Scientist: This site on the BED-type domain-containing protein sets aromatic and aliphatic side chains among arginines and acidic groups. How does an antibody Fv cover the greasy parts while satisfying the charges around them?

The target sequence is: MLQINTSKVSRWDQHGREHVVQVQRKGAQRTIRCDTCGWRKNAQFLPWLKAEEHLAEEHQATVDPSAG

The starting heavy and light chains are: VH: QVQLVQSGAEVKKPGASVKVSCKASGYTLSGDFINWVRQAPGQGLEWMGWIDTNSGTTNYAQKVQGRVTMTADTSTSTAYMDLRSLRSDDTAVYYCARSLGDPLTNYYEPLTVWGQGTTVTVSS VL: DIVMTQTPLSLSVTPGQPASISCKSSQSLVASDGYTKLYWYLQKPGQPPQLLIYEADQRFSGVPDRFSGSGSGTDFTLKISRVEAEDVGIYYCMQMLQTPWTFGQGTKVEIK

Here is the predicted structure of the unmutated complex.
């Protein structure tokens, strides 16, 4: 019996394509999963930072084209 | 890759205002909290507030409440801190620093990226 | 406001010797999610602060393993097993349990 919270980290690549990492928190468990490539990880610590790093490294998705 | 670059040093007289900019490069000002932290000469670190760059919601430290406005312009990836009615004890280095997180659950990751600091000198 | 108290405020260390810095909070820093919202920063001369330890005892990426954090609740310790010249600066503990975020007064570490 666990509370589940889901949020997302979105970044855009230079072609304007959005890439999303889903962040799921289920009790003390933190899991992250990339919607683009299916990469997933149990990220007990710093799941948002790890999601950002994945998007930048694997998908060159670092910006919002409208913002930058 | 992820950087925060601040505007240059300012010299002001008491009663004036100062607006410090903090430009993000290598990432989007979306889903961030941009925090402002100052440090008077020879003193420790003092948190001034943050802005949630998604909603524009702000949280200001009581000591500066009423004199500070924090804004973010996502189209230019730039956050701003405007401090009004300056006093000599506002002389400090002002840092911006970001944390990631989830505002809906009040989850904040640590301040991992800091700007280089902006020296503001207030003298009569 | 949560008050963060560091001791000592100044520490002069022979190179290669250990150093230990205490940080005490005015209330527990354990959040409802079970994590401890206590962080350690080093500010080297002329630089912005840099993160060393997060969640009381987790070393941030790139931080040498001679740095370690411990403690829970209200009592926390940063240890440097062997102080090197590059470790000179001011160490701050910080809480992020509730706003306003607050720092300890800082501990200046010098080489003697």
């Amino acid at each position: 019996m666990l509370q589940i919270n889901t949020s997302k980290v979105s970044r855009w690549d230079q072609h304007g394509r959005e890439h999303v990492v889903q962040v799921q928190r289920k009790g003390a468990q933190r899991t992250i999963r990339c919607d683009t490539c299916g990469w997933r990880k149990n990220a007990q610590f710093l799941p948002w930072l790890k999601a950002e790093e994945h998007l930048a490294e694997e998908h060159q998705a670092t910006v919002d084209p409208s913002a930058g | 890759q992820v950087q925060l670059v601040q505007s240059g040093a300012e010299v002001k007289k008491p009663g004036a205002s100062v607006k410090v900019s903090c430009k993000a490069s290598g990432y989007t000002l979306s889903g961030d909290f941009i925090n402002w932290v100052r440090q008077a000469p020879g003193q420790g670190l003092e948190w001034m507030g943050w802005i949630d760059t998604n909603s524009g919601t702000t949280n200001y430290a009581q000591k500066v409440q009423g004199r500070v406005t924090m804004t973010a312009d996502t189209s230019t990836s730039t956050a701003y801190m405007d401090l009004r009615s300056l006093r000599s004890d506002d002389t400090a280095v002002y840092y911006c620093a970001r944390s990631l997180g989830d505002p809906l659950t009040n989850y904040y990751e640590p301040l991992t990226v800091w700007g280089q600091g902006t020296t503001v000198t207030v003298s009569s | 406001d949560i008050v963060m108290t560091q001791t000592p405020l100044s520490l002069s260390v022979t190179p290669g010797q250990p150093a230990s810095i205490s940080c005490k909070s005015s209330q527990s820093l354990v959040a409802s999610d079970g994590y401890t919202k206590l962080y350690w920063y080093l500010q080297k001369p002329g630089q912005p602060p840099q993160l060393l330890i997060y969640e009381a005892d987790q070393r941030f990426s790139g931080v040498p393993d001679r740095f370690s954090g411990s403690g829970s609740g209200t009592d926390f310790t940063l240890k440097i097993s062997r102080v090197e010249a590059e470790d000179v600066g001011i160490y701050y503990c910080m809480q992020m349990l509730q706003t306003p975020w607050t720092f300890g007064q800082g501990t200046k570490v010098e080489i003697k």

Colleague: We can follow that through mutations, comparing each variant with the parent, the best design so far. The structures are models, and every statement about binding is a prediction drawn from them, not a measurement. Numbering runs sequentially along each chain, without an antibody numbering scheme.

Scientist: What does heavy G101F+D102E do in CDR-H3?

Colleague: It is predicted to diminish binding sharply. In the parent, heavy Gly101 grazes target Trp48 and heavy Asp102 rests against it. The variant has no reliable docked structure, so its contacts are unknown. Both side chains grow, which may crowd the loop, but this pair cannot separate their effects.

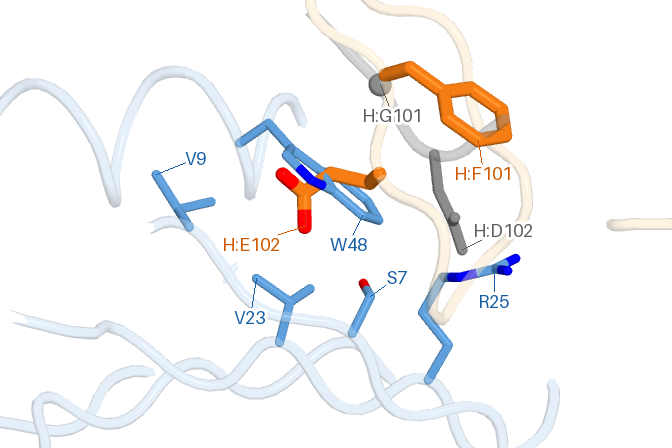
Heavy G101F+D102E is laid onto the parent's pose near target Ser7, Arg25 and Trp48, with old side chains gray, new ones orange and target residues blue. Here and below, any dashes link polar atoms that lie close in one sampled model; the text counts only contacts that most of the models share.

Scientist: And light F60D, in CDR-L2?

Colleague: That mutation is predicted to diminish binding. Light Phe60 lies against target Leu46 and Leu49, whereas aspartate keeps no consistent contact. A small, charged group is probably a poor substitute for a ring that shields two leucines from water.

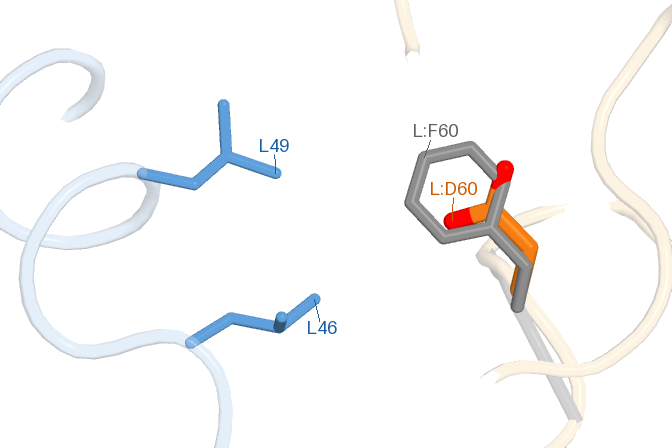
Light F60D is shown beside target Leu46 and Leu49.

Scientist: How does light Y35L+Q58D, spanning CDR-L1 and CDR-L2, fare?

Colleague: Predicted binding is greatly diminished. Light Tyr35 in the parent touches target Arg30, Gln44 and Phe45 and hydrogen-bonds to the Gln44 backbone, while light Gln58 also meets Phe45. Leucine cannot make that bond, and aspartate brings charge toward a nonpolar ring. Either could matter, but the variant yields no trustworthy pose to inspect.

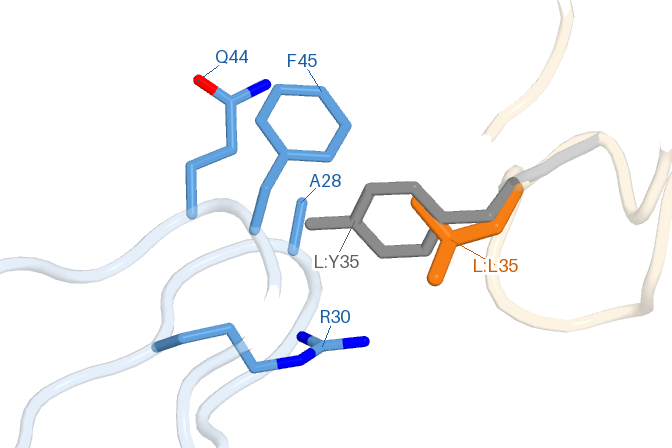
Light Y35L is laid onto the parent's pose near target Arg30, Gln44 and Phe45.

Scientist: What about heavy S30L+T105N, in CDR-H1 and CDR-H3?

Colleague: Binding is predicted to stay about the same, so the parent stands. Heavy Asn105 hydrogen-bonds to target Asn5, where threonine bonds to target Arg25. Heavy position 30 merely shifts from brushing target Arg11 to brushing target Asp64. Heavy Thr28 lets go of Asp64 as heavy Leu29 settles against it and target Val63. These exchanges may roughly cancel.

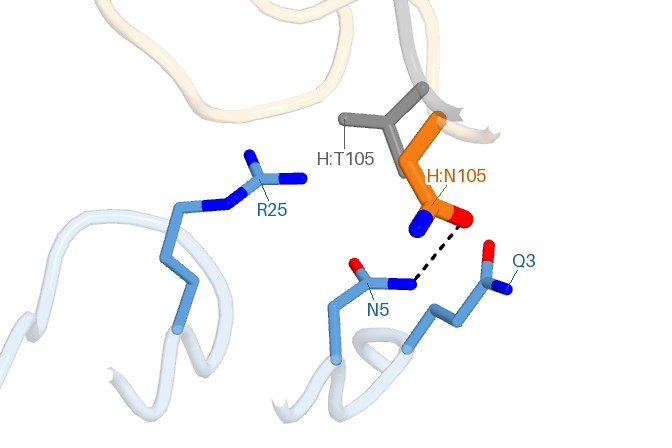
Heavy T105N is shown with target Gln3, Asn5 and Arg25.

Scientist: Take heavy L100I+D102S, both in CDR-H3.

Colleague: The pair is predicted to diminish binding severely, and no dependable complex emerges. The parent's heavy Leu100 fits against target Trp48 and Leu49. Isoleucine is similarly greasy but branches nearer the backbone, which could spoil that fit. Serine also removes the charge of heavy Asp102, beside Trp48, so the cause is unresolved.

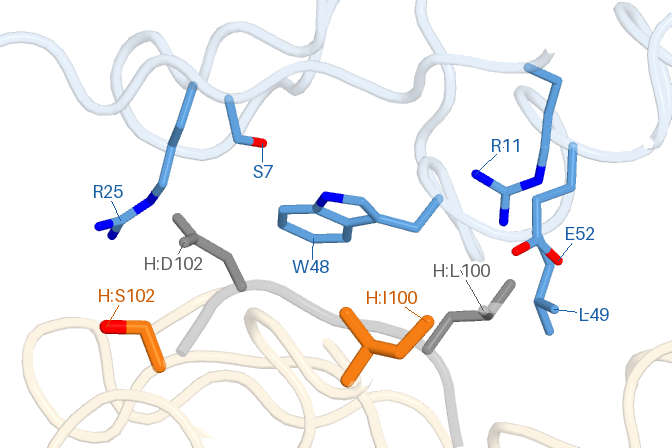
Heavy L100I+D102S is shown near target Arg25, Trp48, Leu49 and Glu52.

Scientist: What happens with heavy D102G + light Q58P?

Colleague: A large loss is expected, with binding diminished and the docking uncertain. The mutations replace side chains that touch target Trp48 and Phe45, respectively. Glycine loosens a backbone and proline restricts one, so either loop might also change shape.

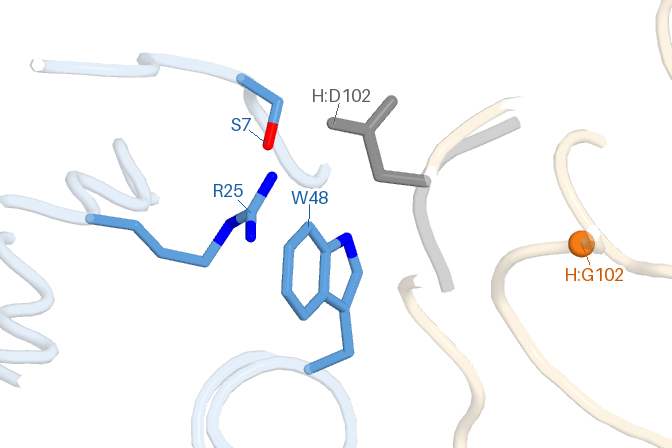
Heavy D102G is laid onto the parent's pose near target Ser7, Arg25 and Trp48.

Scientist: And heavy G101F by itself?

Colleague: Alone, it is predicted to diminish binding drastically, so it needs no help from D102E to do so. Heavy Gly101 only skims target Trp48, yet phenylalanine leaves no credible pose. I infer that the ring has no room, or that the loop needs a backbone shape that glycine allows.

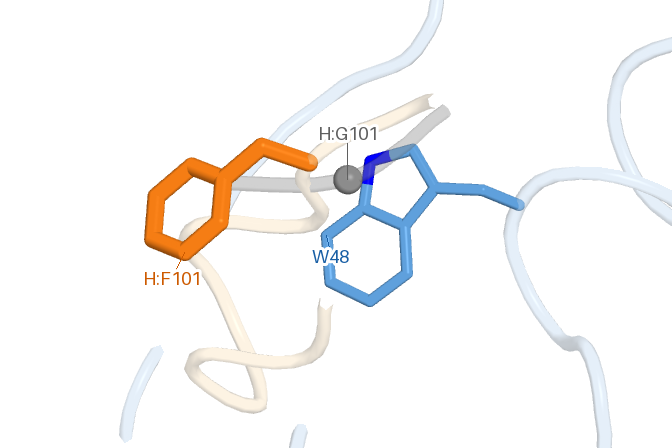
Heavy G101F is laid onto the parent's pose beside target Trp48.

Scientist: What does light Y54V do, in the framework next to CDR-L2?

Colleague: It is predicted to boost binding, and this variant becomes the parent. Light Tyr54 touches target Phe45 and Leu46, while valine keeps only Leu46. Elsewhere, light Glu55 gains a salt bridge to target Arg30, and heavy Thr74 bonds to the target Ala67 backbone. Heavy Thr28 and light Tyr35 lose their bonds to the backbones of target Asp64 and Gln44. The smaller side chain may let the interface settle differently.

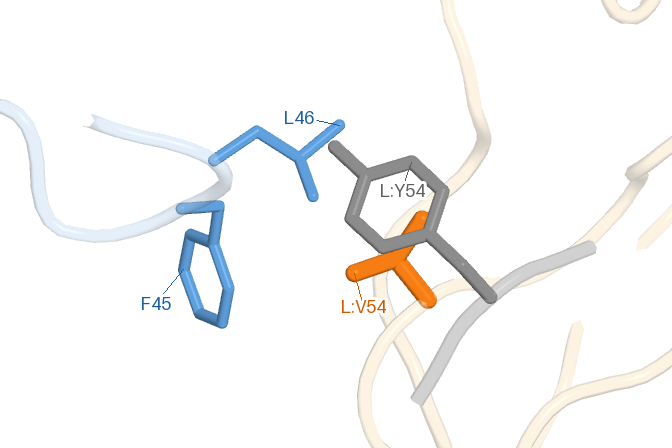
Light Y54V is shown with target Phe45 and Leu46.

Scientist: How about heavy D102H + light Y35F?

Colleague: That combination is predicted to diminish binding strongly. Both new rings keep their predecessors' packing, but two of the current parent's hydrogen bonds disappear: heavy Asp102 to target Ser7, and light Tyr35 to the target Ala28 backbone. Heavy Tyr107 also leaves target Pro47. Packing alone seems insufficient, though neither mutation is isolated.

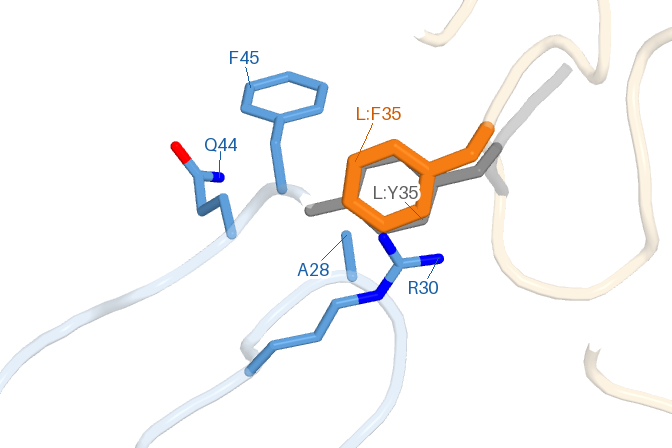
Light Y35F is shown with target Ala28, Arg30, Gln44 and Phe45.

Scientist: And light Y35H+K37Q, both in CDR-L1?

Colleague: Here the prediction is a boost in binding, and both mutations carry forward. Light His35 gives up target Phe45 but keeps the bond to the target Ala28 backbone and adds one to target Arg30. Light Lys37 holds a positive charge near that arginine, whereas neutral glutamine just brushes it. Heavy Leu100 also reaches target Glu52, though heavy Thr74 loses its backbone bond. The added bond and the relieved repulsion could each contribute.

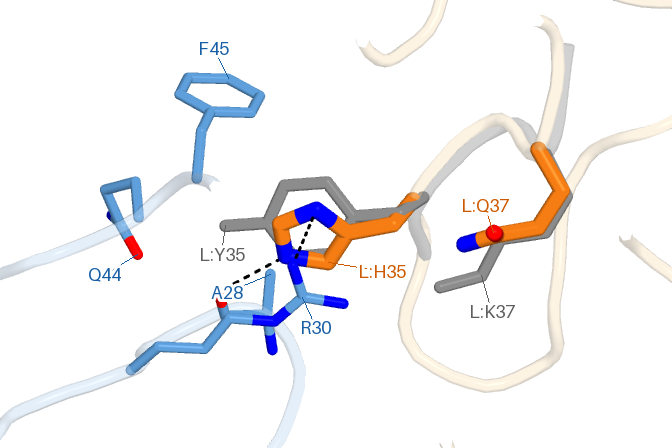
Light Y35H+K37Q is shown with target Ala28, Arg30, Gln44 and Phe45.

Scientist: What comes of heavy D32P+Y107M, in CDR-H1 and CDR-H3?

Colleague: Together they are predicted to boost binding, giving a new parent. Heavy position 32 has no lasting target contact as either residue. Heavy Met107 keeps tyrosine's packing with target Arg25 and Trp48 but drops Arg30 and Pro47. Meanwhile, heavy Asp102 gains a salt bridge to Arg25, and heavy Tyr27 meets target Thr62. Flexible methionine may make room for the bridge, or proline may steady its own loop, so credit stays with the pair.

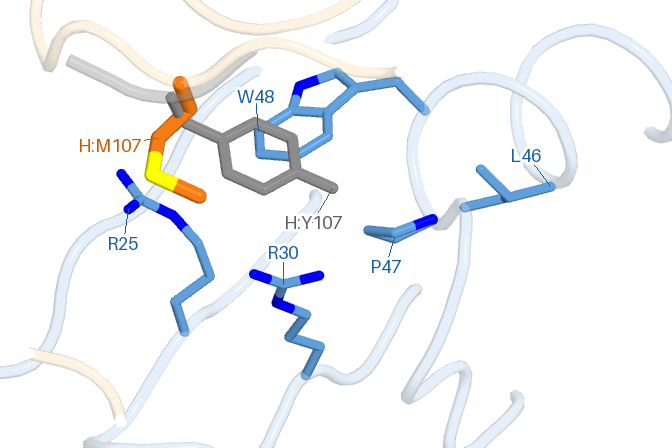
Heavy Y107M is shown with target Arg25, Arg30, Pro47 and Trp48.

Scientist: What about heavy M107W+E109F, in CDR-H3?

Colleague: They are predicted to diminish binding steeply, leaving no convincing pose. The parent's heavy Glu109 lies against target Leu46 and Trp48 and hydrogen-bonds to the backbone of Trp48 and Leu49. Its carboxylate probably caps exposed amides at the start of that helix, which phenylalanine cannot do. Tryptophan might also crowd the space where heavy Met107 meets target Arg25 and Trp48.

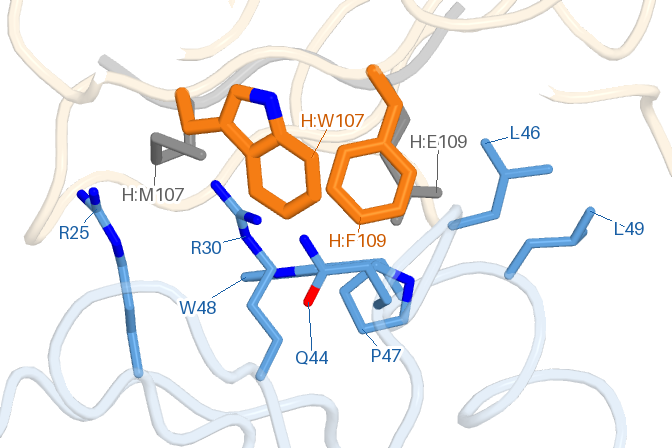
Heavy M107W+E109F is shown near target Arg25, Leu46, Trp48 and Leu49.

Scientist: How does heavy T28I + light Q58I compare?

Colleague: Modelled binding is diminished. Heavy Ile28 touches target Val63 and Asp64 but lacks threonine's bond to the Asp64 backbone. Light Ile58 meets target Phe45, as glutamine does. Farther away, heavy Asp102 loses its bridge to target Arg25, and light His35 its bond to target Arg30. The extra hydrocarbon apparently fails to repay those polar losses.

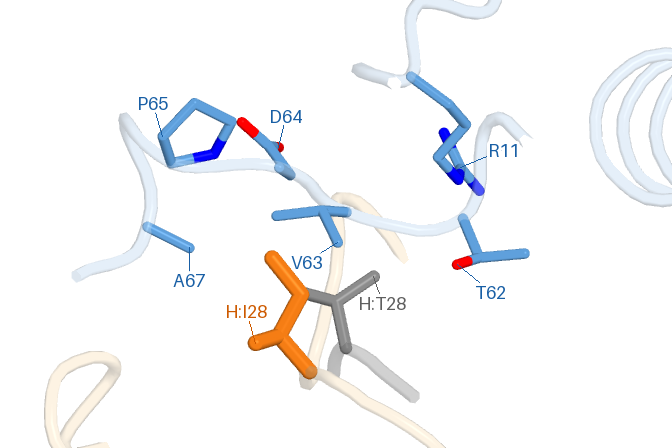
Heavy T28I is shown near target Thr62, Val63 and Asp64.

Scientist: And light D33S, in CDR-L1?

Colleague: This single mutation is predicted to diminish binding greatly. Light Asp33 forms a salt bridge with target Arg30, while serine only grazes target Arg25, Gly27 and Ala28. Heavy Asp102 and Thr105 also lose their polar links to Arg25, and target Phe45 trades light Glu55 for light Val54. The aspartate seems to help position both chains.

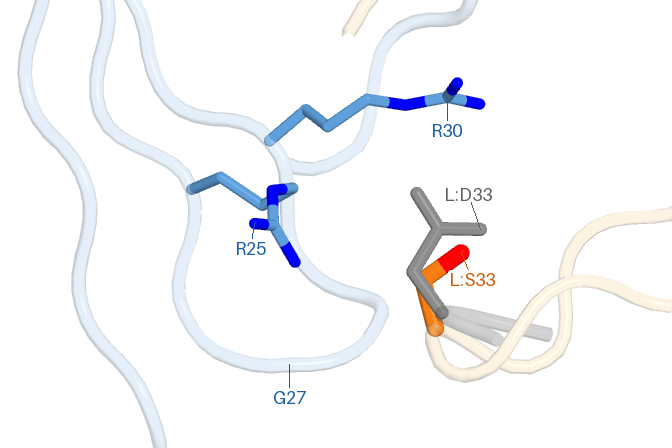
Light D33S is shown with target Arg25, Gly27 and Arg30.

Scientist: What does heavy G101M+E109V do in CDR-H3?

Colleague: It is predicted to diminish binding by a wide margin, with no reliable complex. Methionine adds bulk where heavy Gly101 skims target Trp48, and valine cannot reproduce the bonds from heavy Glu109 to the target helix backbone. Either could account for the loss.

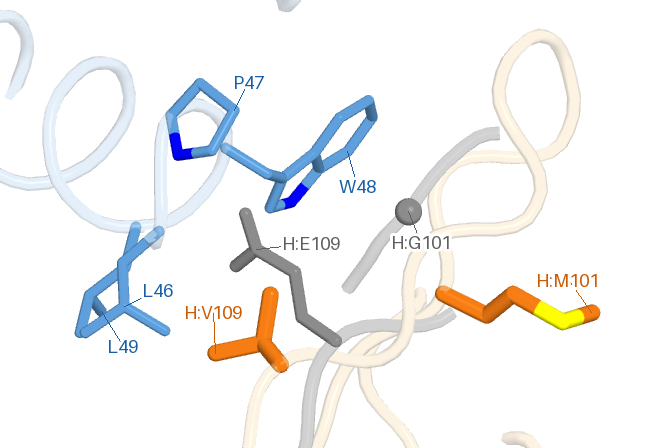
Heavy G101M+E109V is shown near target Leu46, Trp48 and Leu49.

Scientist: Which design comes out best overall?

Colleague: The one carrying heavy D32P+Y107M and light Y35H+K37Q+Y54V. It is predicted to bind far better than the start, and its modelled interface is confident.

Its sequences are: VH: QVQLVQSGAEVKKPGASVKVSCKASGYTLSGPFINWVRQAPGQGLEWMGWIDTNSGTTNYAQKVQGRVTMTADTSTSTAYMDLRSLRSDDTAVYYCARSLGDPLTNMYEPLTVWGQGTTVTVSS VL: DIVMTQTPLSLSVTPGQPASISCKSSQSLVASDGHTQLYWYLQKPGQPPQLLIVEADQRFSGVPDRFSGSGSGTDFTLKISRVEAEDVGIYYCMQMLQTPWTFGQGTKVEIK

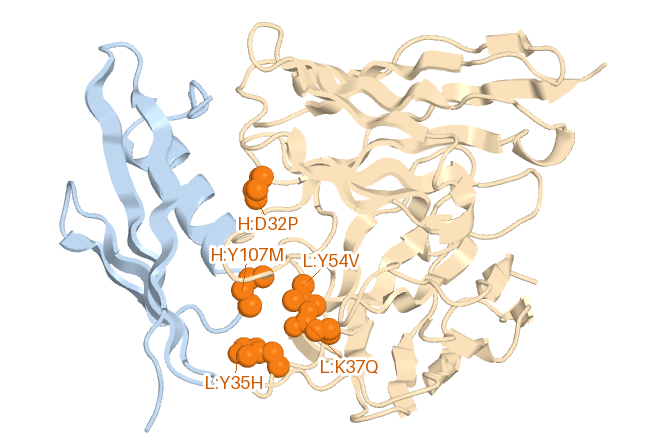
The final complex shows the target in pale blue and the binder in pale orange, with side chains that differ from the start as orange spheres.

Scientist: So what does this target want from a binder?

Colleague: The predictions favor a nonpolar cover over target Leu46, Trp48 and Leu49, supplied by heavy Leu100, Met107 and Pro110 and light Val54 and Phe60. Around it, they favor well-placed acids: light Asp33 and Glu55 for target Arg30, heavy Asp102 for target Arg25, and heavy Glu109 for the helix backbone. Heavy Arg98 pairs with target Glu52, while heavy Thr28 and light His35 supply backbone hydrogen bonds.

Single mutations argue most clearly against a bulky ring at heavy 101, an acid at light 60 and losing the acid at light 33, and for valine over tyrosine at light 54. More tentatively, because the evidence comes from pairs, the predictions favor keeping heavy Asp102 and Glu109, a hydrogen-bonding ring at light 35, and no positive charge at light 37.